# Side-chain choices in an antibody Fv against glutathione peroxidase

The target was glutathione peroxidase, with the sequence: MSDTPPDRLSSDPRSPFHNAEAMDRGVGIRFNGVERDNVEEYCISEGWVRVPVGKSKDRRGNPMTMKVKGTVEAWFRSPSAE

The starting antibody Fv had the sequence: VH: QVQLQESGPGLVKPSETLSLTCTVSGFSMSDYALHWVRQAPGKGLEWLGVIFDPGVIMYNTPFTSRLTISVDTSKNQFSLKLSSVTAADTAVYYCARLHKNAFDHWGQGTLVTVSS VL: EIVLTQSPDFQSVTPKEKVTITCRASQSVGDGLHWYQQKPDQSPKLLIKHADELESGIPSRFSGSGSGTDFTLTINSLEAEDAATYYCQQGDNLPTTFGQGTKLEIK

The predicted pose of the binder on its target:
């Protein structure tokens, strides 16, 4: 059985790409060959991650994020065979 | 007060490496995305690349093999190196700060001429 | 890459008249479209951020509108010092991109 994370996943509960079951399992993310732990959203097929920019804020006072194009890999941190 | 200032040689020979430094003050470099943008004489703005926390570096596609951007937080500086330059690399080079997704502060720019 | 196309490339204008410059994005950028003014031998200067938000210190004759793919910069009563080149930029996506520029000259 395939045990891979969704193609696109957001940590924002209001996003249509939020997935509570995936979030409960934990998802590891590698961007351009480097594991990142501060990714707010990713898309594997389109090849990008959304990451915060330091402590910067957007116009509404929320943490500033940017969508960065690159190679994305994802895996569940709680594998059934572990 | 936020300030950015480019510095480096104004003349570079073809095939050599163009090297520039941007010195910043009035803000913490770790809090913002820091960019290089250039403008050939009489032409539009061309984005070169960015560096920001947490360790994100991205170069514009035409420059991926020639461009290096680095940061030295202890000196409040970030730098650009562009290798194997030609006359097409003659331009005014700007460093700029991205805040709330817009470039709210720019350096004064430094002209680099590539000529033998 | 998101391509931004400005129109017109060049416009010769009379003081006190209304000027409109457009920027069209190849895909939606939401409200993440910003406008800059650049005078000869100067750095670009931010005018309008997020399509319609006037930057502090910019005269109220400048305004912006639009969302998604179609954006407009308006100068409601042109002043002589507004002769410059104007650029749009999208900043929510890396690589960030600029429009090709619109040069305004005084008749």
């Amino acid at each position: 059985m395939s045990d891979t994370p969704p193609d696109r996943l957001s940590s924002d509960p209001r996003s249509p790409f939020h997935n509570a079951e995936a979030m409960d399992r934990g998802v590891g993310i590698r961007f351009n060959g480097v594991e990142r732990d501060n990714v707010e959203e990713y898309c594997i097929s389109e090849g990008w991650v959304r990451v915060p920019v330091g402590k910067s804020k957007d116009r509404r006072g929320n943490p500033m994020t940017m969508k960065v194009k690159g190679t994305v890999e994802a895996w569940f941190r709680s594998p059934s065979a572990e | 007060q936020v300030q950015l200032q480019e510095s480096g040689p104004g003349l570079v020979k073809p095939s050599e490496t163009l090297s520039l430094t941007c010195t910043v003050s009035g803000f913490s470099m770790s809090d913002y995305a820091l960019h290089w943008v250039r403008q050939a004489p009489g032409k539009g703005l061309e984005w070169l690349g960015v560096i920001f926390d947490p360790g994100v570096i991205m170069y514009n596609t035409p420059f991926t093999s020639r461009l290096t951007i680095s940061v030295d937080t202890s000196k409040n500086q970030f730098s650009l190196k562009l290798s194997s330059v030609t006359a097409a690399d003659t331009a005014v080079y700007y460093c700029a700060r991205l805040h709330k997704n817009a470039f709210d502060h720019w350096g004064q720019g430094t002209l680099v001429t590539v000529s033998s | 890459e998101i391509v931004l196309t400005q129109s017109p490339d060049f416009q010769s204008v009379t003081p006190k008249e209304k000027v409109t410059i457009t920027c069209r994005a190849s895909q939606s950028v939401g409200d993440g479209l910003h406008w800059y003014q650049q005078k000869p031998d100067q750095s670009p200067k931010l005018l309008i951020k997020h399509a319609d938000e006037l930057e502090s210190g910019i005269p109220s004759r400048f305004s912006g509108s639009g969302s998604g793919t179609d954006f407009t910069l308006t100068i409601n009563s042109l002043e002589a010092e507004d002769a410059a080149t104007y650029y749009c930029q999208q900043g929510d996506n890396l690589p960030t991109t600029f429009g090709q520029g619109t040069k305004l000259e005084i008749k």

All structures and effects described here were computed predictions, and none was tested by experiment.

## CDR-H3 and CDR-L3

Round 1 tried heavy-chain H99A + light-chain N93D (each chain numbered sequentially), and in this variant predicted recognition of the target was about unchanged. Light-chain D93 only grazed target K67, as the asparagine had. Heavy-chain A99 brushed target M64, where the histidine had no stable partner. Elsewhere, heavy-chain M58 met target V68, but CDR-L3 lost some backbone hydrogen bonding. The starting design remained the incumbent, the best so far.

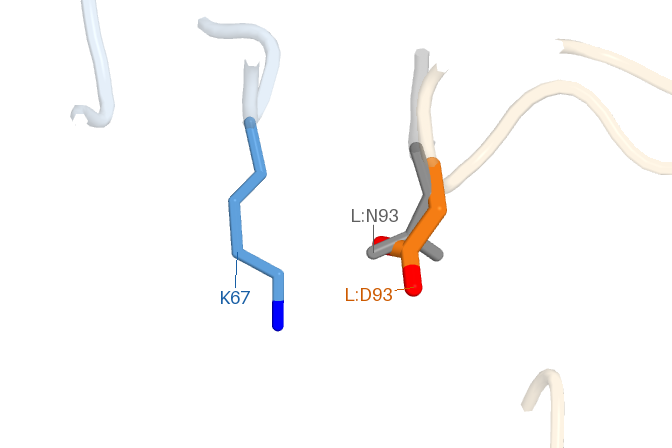
Light-chain N93D is shown near target K67, with the old side chain gray, the new one orange and target residues blue. Only one of the repeated predictions is pictured each time, with dashes for its possible hydrogen bonds; the text counts only contacts that most of the models share.

When light-chain L94W was applied in round 2, binding was predicted to go down. The leucine had rested against target M66 and V68 while its backbone hydrogen-bonded to those of target K67 and K69. The variant could not be placed reliably on the target, so crowding by the larger ring was only a possible explanation.

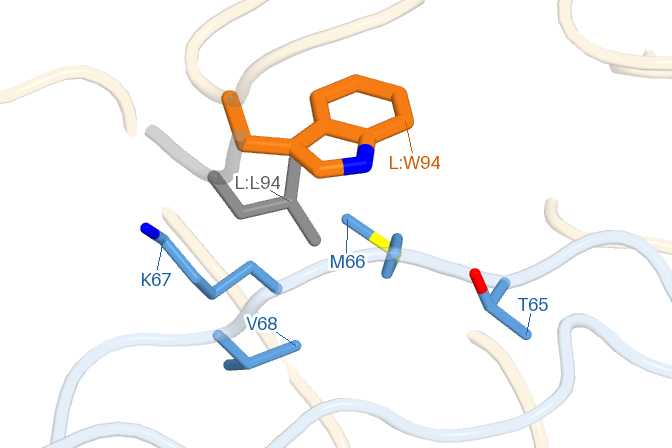
Light-chain L94W is shown with target T65, M66, K67 and V68.

Heavy-chain K100L, in round 3, gave a poorer predicted binder than the incumbent. The lysine had lain against target D58, and the position of its replacement was uncertain. A flexible, positively charged side chain plausibly suited that acidic neighbor better than a branched hydrocarbon did.

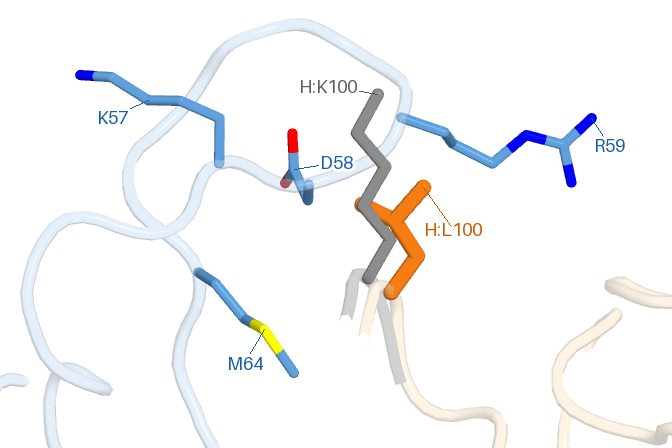
Heavy-chain K100L is shown with target K57, D58, R59 and M64.

## Around target V51, V53, M66 and V68

In round 4, the sequence containing heavy-chain F52I + L98R was predicted to bind more loosely. Heavy-chain F52 had covered target V51 and V53, and heavy-chain L98 had leaned on target M66. No dependable arrangement emerged for the variant. Burying an arginine among nonpolar groups may have been costly, but the effects of the two substitutions could not be separated.

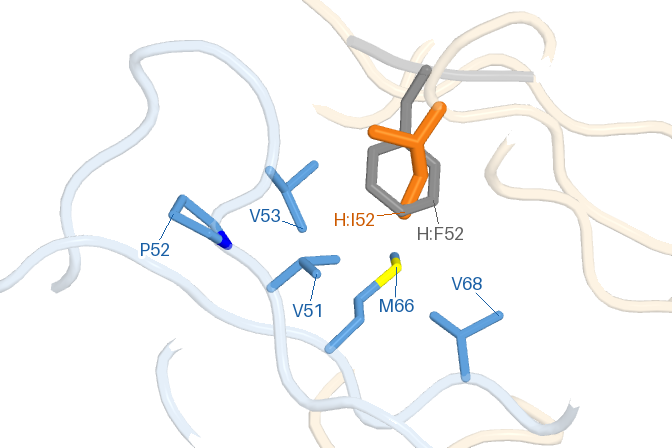
Heavy-chain F52I is shown with target V51, P52, V53, M66 and V68.

In the light-chain L94R variant of round 5, predicted recognition was poorer. A long, charged side chain replaced the leucine beside target M66 and V68, and where it settled was unclear. Those nonpolar residues would offer arginine little compensation for shedding its surrounding water, which may explain the result.

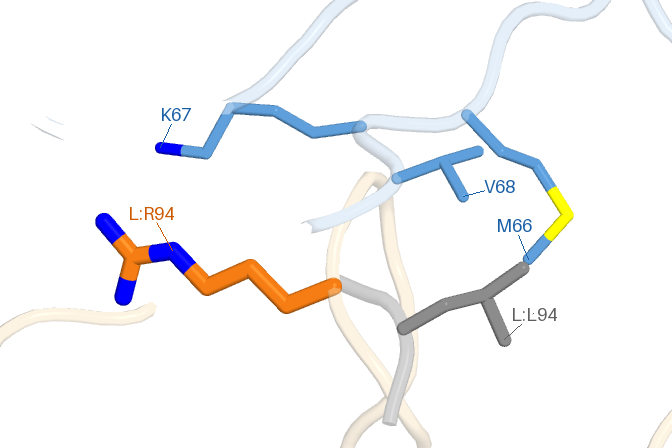
Light-chain L94R is laid onto the earlier design's pose, beside target M66, K67 and V68.

With heavy-chain D53T applied in round 6, binding was expected to fall. This CDR-H2 aspartate had made only glancing contact with target P52, V53 and G54, and the threonine variant yielded no trustworthy geometry. The contacts did not explain the loss.

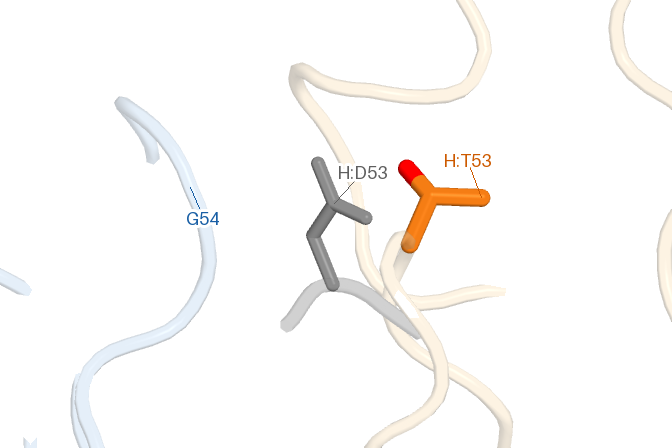
Heavy-chain D53T is shown near target G54.

Light-chain L94V, in round 7, made a weaker predicted binder than the incumbent. Its placement was unresolved, but valine is shorter than leucine and may not have spanned target M66 and V68. With tryptophan, arginine and valine all disfavored, the position appeared to depend on leucine's size and shape as well as its nonpolar character.

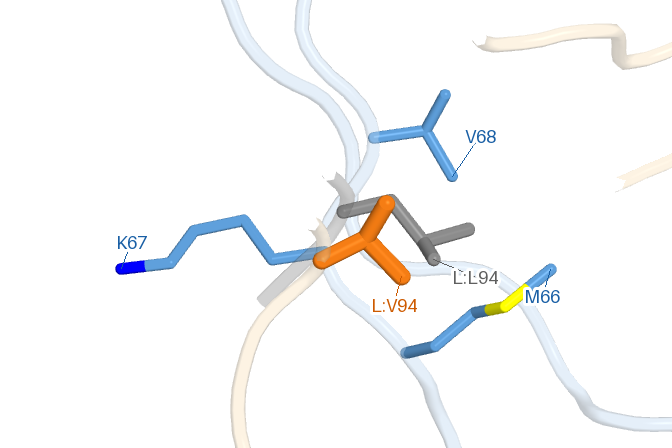
Light-chain L94V is shown with target M66, K67 and V68.

## Along the target strand from T65 to K69

In round 8, the sequence containing light-chain N93E was predicted to bind far more tightly, and it became the incumbent. Where the asparagine had just reached target K67, the glutamate lay against both K67 and K69. Its length and negative charge probably suited these lysines together, since the shorter aspartate had brought no gain in round 1, albeit alongside another substitution.

The rest of the interface shifted too. Heavy-chain D31 gained a salt bridge and a backbone hydrogen bond with target K55, and heavy-chain M58 met target V68. Heavy-chain L98 and K100 eased away from target M66 and D58, respectively, and light-chain D31 lost its salt bridge to target R59.

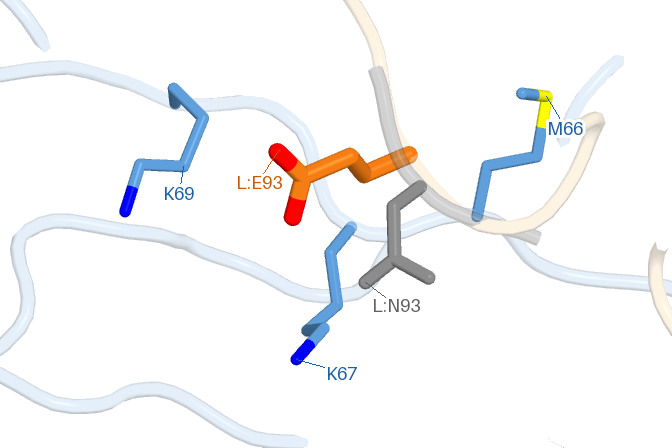
Light-chain N93E is shown with target M66, K67 and K69.

In the heavy-chain N101M variant of round 9, modelled recognition was poorer. In the new incumbent, the asparagine hydrogen-bonded to the backbone of target T65 and sat against target M66. Methionine, which lacks an amide group, settled on target M64 instead. Heavy-chain D31 also lost its hold on target K55. These losses apparently outweighed the return of some earlier contacts, including the salt bridge from light-chain D31 to target R59.

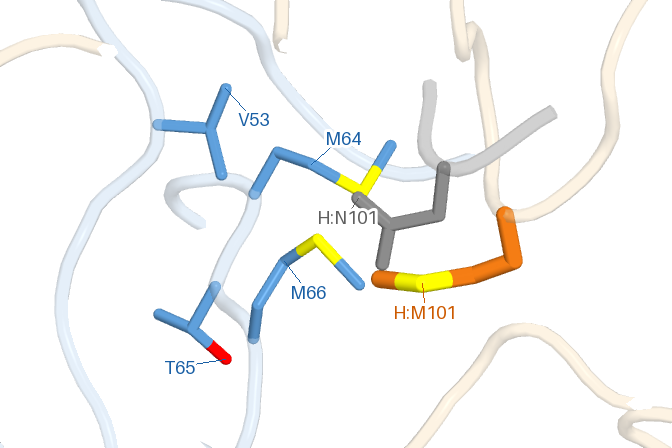
Heavy-chain N101M is shown with target V53, M64, T65 and M66.

When heavy-chain L98M was applied in round 10, predicted binding went up, and the substitution was carried forward. The leucine had been only skimming target V53 and M66, whereas methionine fitted against M66. Its longer, unbranched side chain probably reached this nonpolar surface more easily. Light-chain E53 also gained a salt bridge to target R59, while heavy-chain K100 lost a hydrogen bond to the backbone of target K57.

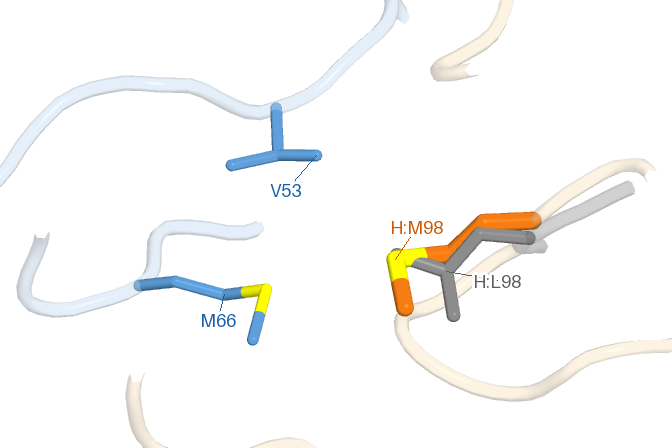
Heavy-chain L98M is shown with target V53 and M66.

## The heavy-chain loops facing target V51 to K55

Heavy-chain F52K, in round 11, produced a far poorer predicted binder than the incumbent. The phenylalanine had covered target V51 and V53, but lysine kept only V53. Hydrogen bonds from heavy-chain P54 to target R36 and from light-chain L94 to target K69 also disappeared. A charge on this hydrophobic patch was the likely problem, and new light-chain contacts with target M64 and R59 did not make up the loss.

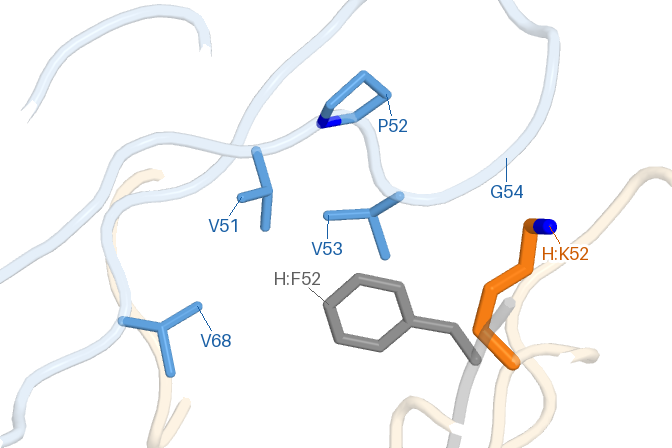
Heavy-chain F52K is shown with target V51, P52, V53, G54 and V68.

In round 12, the sequence containing heavy-chain F52Y + light-chain G32L was modelled as binding more tightly, and it became the incumbent. The ring's footprint moved from target V51 and V53 to target P52, V53 and G54. Heavy-chain V56 took over target V51, and heavy-chain A33 and M98 closed on target V53, though some contacts elsewhere lapsed. Light-chain L32 lightly touched target M64, where glycine had made no lasting contact. Closer packing around target V53 may have helped, but neither substitution could be credited alone.

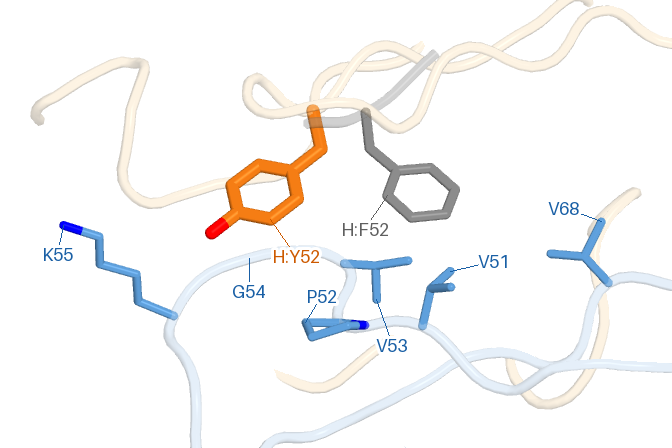
Heavy-chain F52Y is shown with target V51, P52, V53, G54, K55 and V68.

In the heavy-chain Y52I variant of round 13, predicted recognition was essentially intact, and the incumbent kept its tyrosine. Isoleucine only skimmed target V51 through G54, and heavy-chain A33 and V56 lost their packing against target V53 and V51. The contacts did not explain why this cost so little. In this background an aromatic ring seemed dispensable, which also cautioned against blaming isoleucine for round 4.

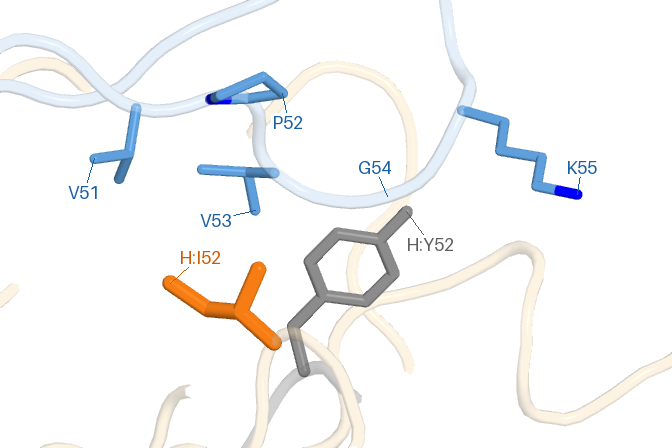
Heavy-chain Y52I is shown with target V51, P52, V53, G54 and K55.

With heavy-chain S30D applied in round 14, binding was expected to stay flat, and the incumbent stood. Serine and aspartate both sat at the fringe of target K55, and no salt bridge formed. An opposite charge merely near a lysine apparently added little.

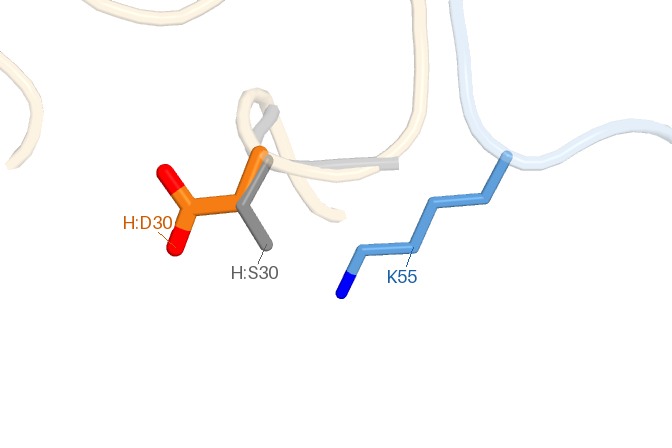
Heavy-chain S30D is shown near target K55.

## The light-chain loops near target R50, M64 and K67

Light-chain D92Y, in round 15, gave a poorer predicted binder than the incumbent. The aspartate had formed a salt bridge with target R50. Tyrosine lay against that arginine and hydrogen-bonded to it through the backbone, while keeping the backbone pairing with target K67. Light-chain E93 gained a salt bridge to target K67, but heavy-chain packing on target V51, P52 and V53 thinned. The lost charge pair, the looser heavy-chain fit or both may have been responsible.

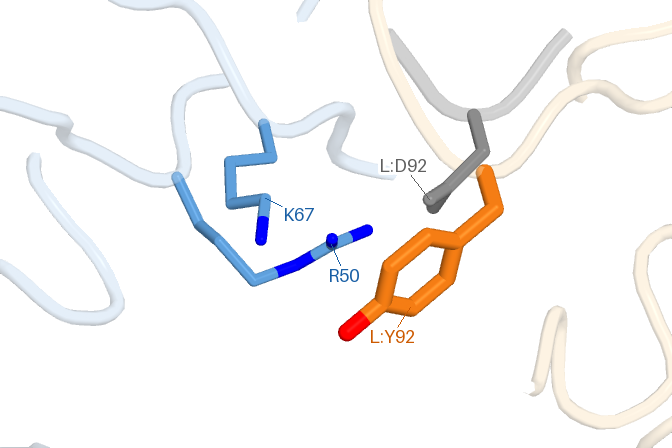
Light-chain D92Y is shown with target R50 and K67.

In round 16, the sequence containing light-chain L32F + E93R was predicted to bind far more loosely and was not kept. Phenylalanine made fuller contact with target M64 than leucine had. Arginine lost the glutamate's contact with target K69 and brought a positive charge up against target K67. Heavy-chain V56 and M98 also drew back from target V51 and V53. Repulsion was a plausible cause, consistent with round 8, although a cost from the phenylalanine could not be excluded.

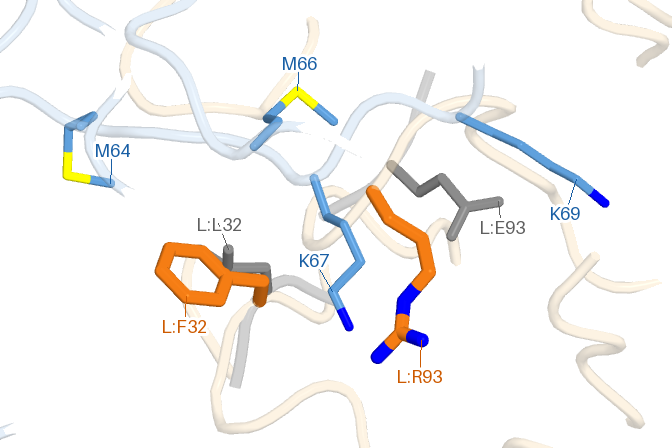
Light-chain L32F + E93R is shown with target M64, M66, K67 and K69.

## The interface as a whole

The best design overall was the incumbent from round 12, carrying heavy-chain F52Y + L98M and light-chain G32L + N93E. Its predicted binding was far better than that of the start, and its interface was modelled with confidence.

Its sequence was: VH: QVQLQESGPGLVKPSETLSLTCTVSGFSMSDYALHWVRQAPGKGLEWLGVIYDPGVIMYNTPFTSRLTISVDTSKNQFSLKLSSVTAADTAVYYCARMHKNAFDHWGQGTLVTVSS VL: EIVLTQSPDFQSVTPKEKVTITCRASQSVGDLLHWYQQKPDQSPKLLIKHADELESGIPSRFSGSGSGTDFTLTINSLEAEDAATYYCQQGDELPTTFGQGTKLEIK

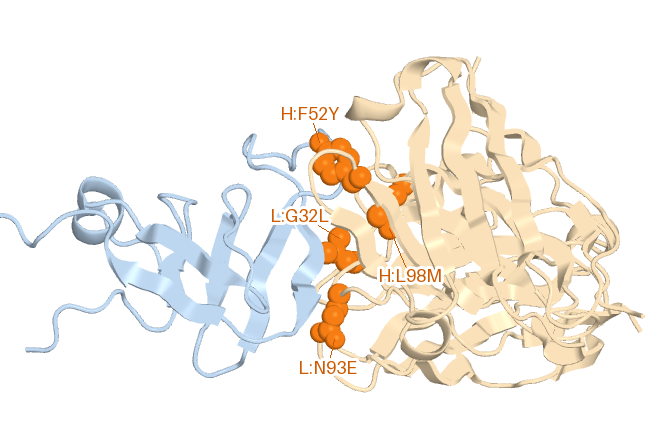
The whole final complex is shown with the target pale blue, the binder pale orange and the side chains that differ from the start as orange spheres.

On the light chain, the predictions favored a CDR-L3 with acidic side chains facing the target's basic ones. Light-chain E93, beside target K67 and K69, gave the largest predicted gain, and light-chain D92 paired with target R50. Light-chain L94 covered target M66 and V68, while backbone hydrogen bonds tied the loop to target K67.

On the heavy chain, they favored a flexible, nonpolar methionine at position 98, reaching target V53 and M66, and an uncharged, largely hydrophobic residue at position 52, where tyrosine and isoleucine fared similarly. Polar contacts flanked this core: heavy-chain D31 formed a salt bridge with target K55, and heavy-chain N101 hydrogen-bonded to the backbone of target T65.

The predictions argued against positive charge at heavy-chain position 52 and light-chain position 94, and probably at light-chain position 93 and heavy-chain position 98, where arginine was tried only alongside another substitution. They also disfavored a larger or smaller residue in place of light-chain L94, threonine in place of heavy-chain D53, and more hydrophobic replacements for light-chain D92 or heavy-chain K100 and N101.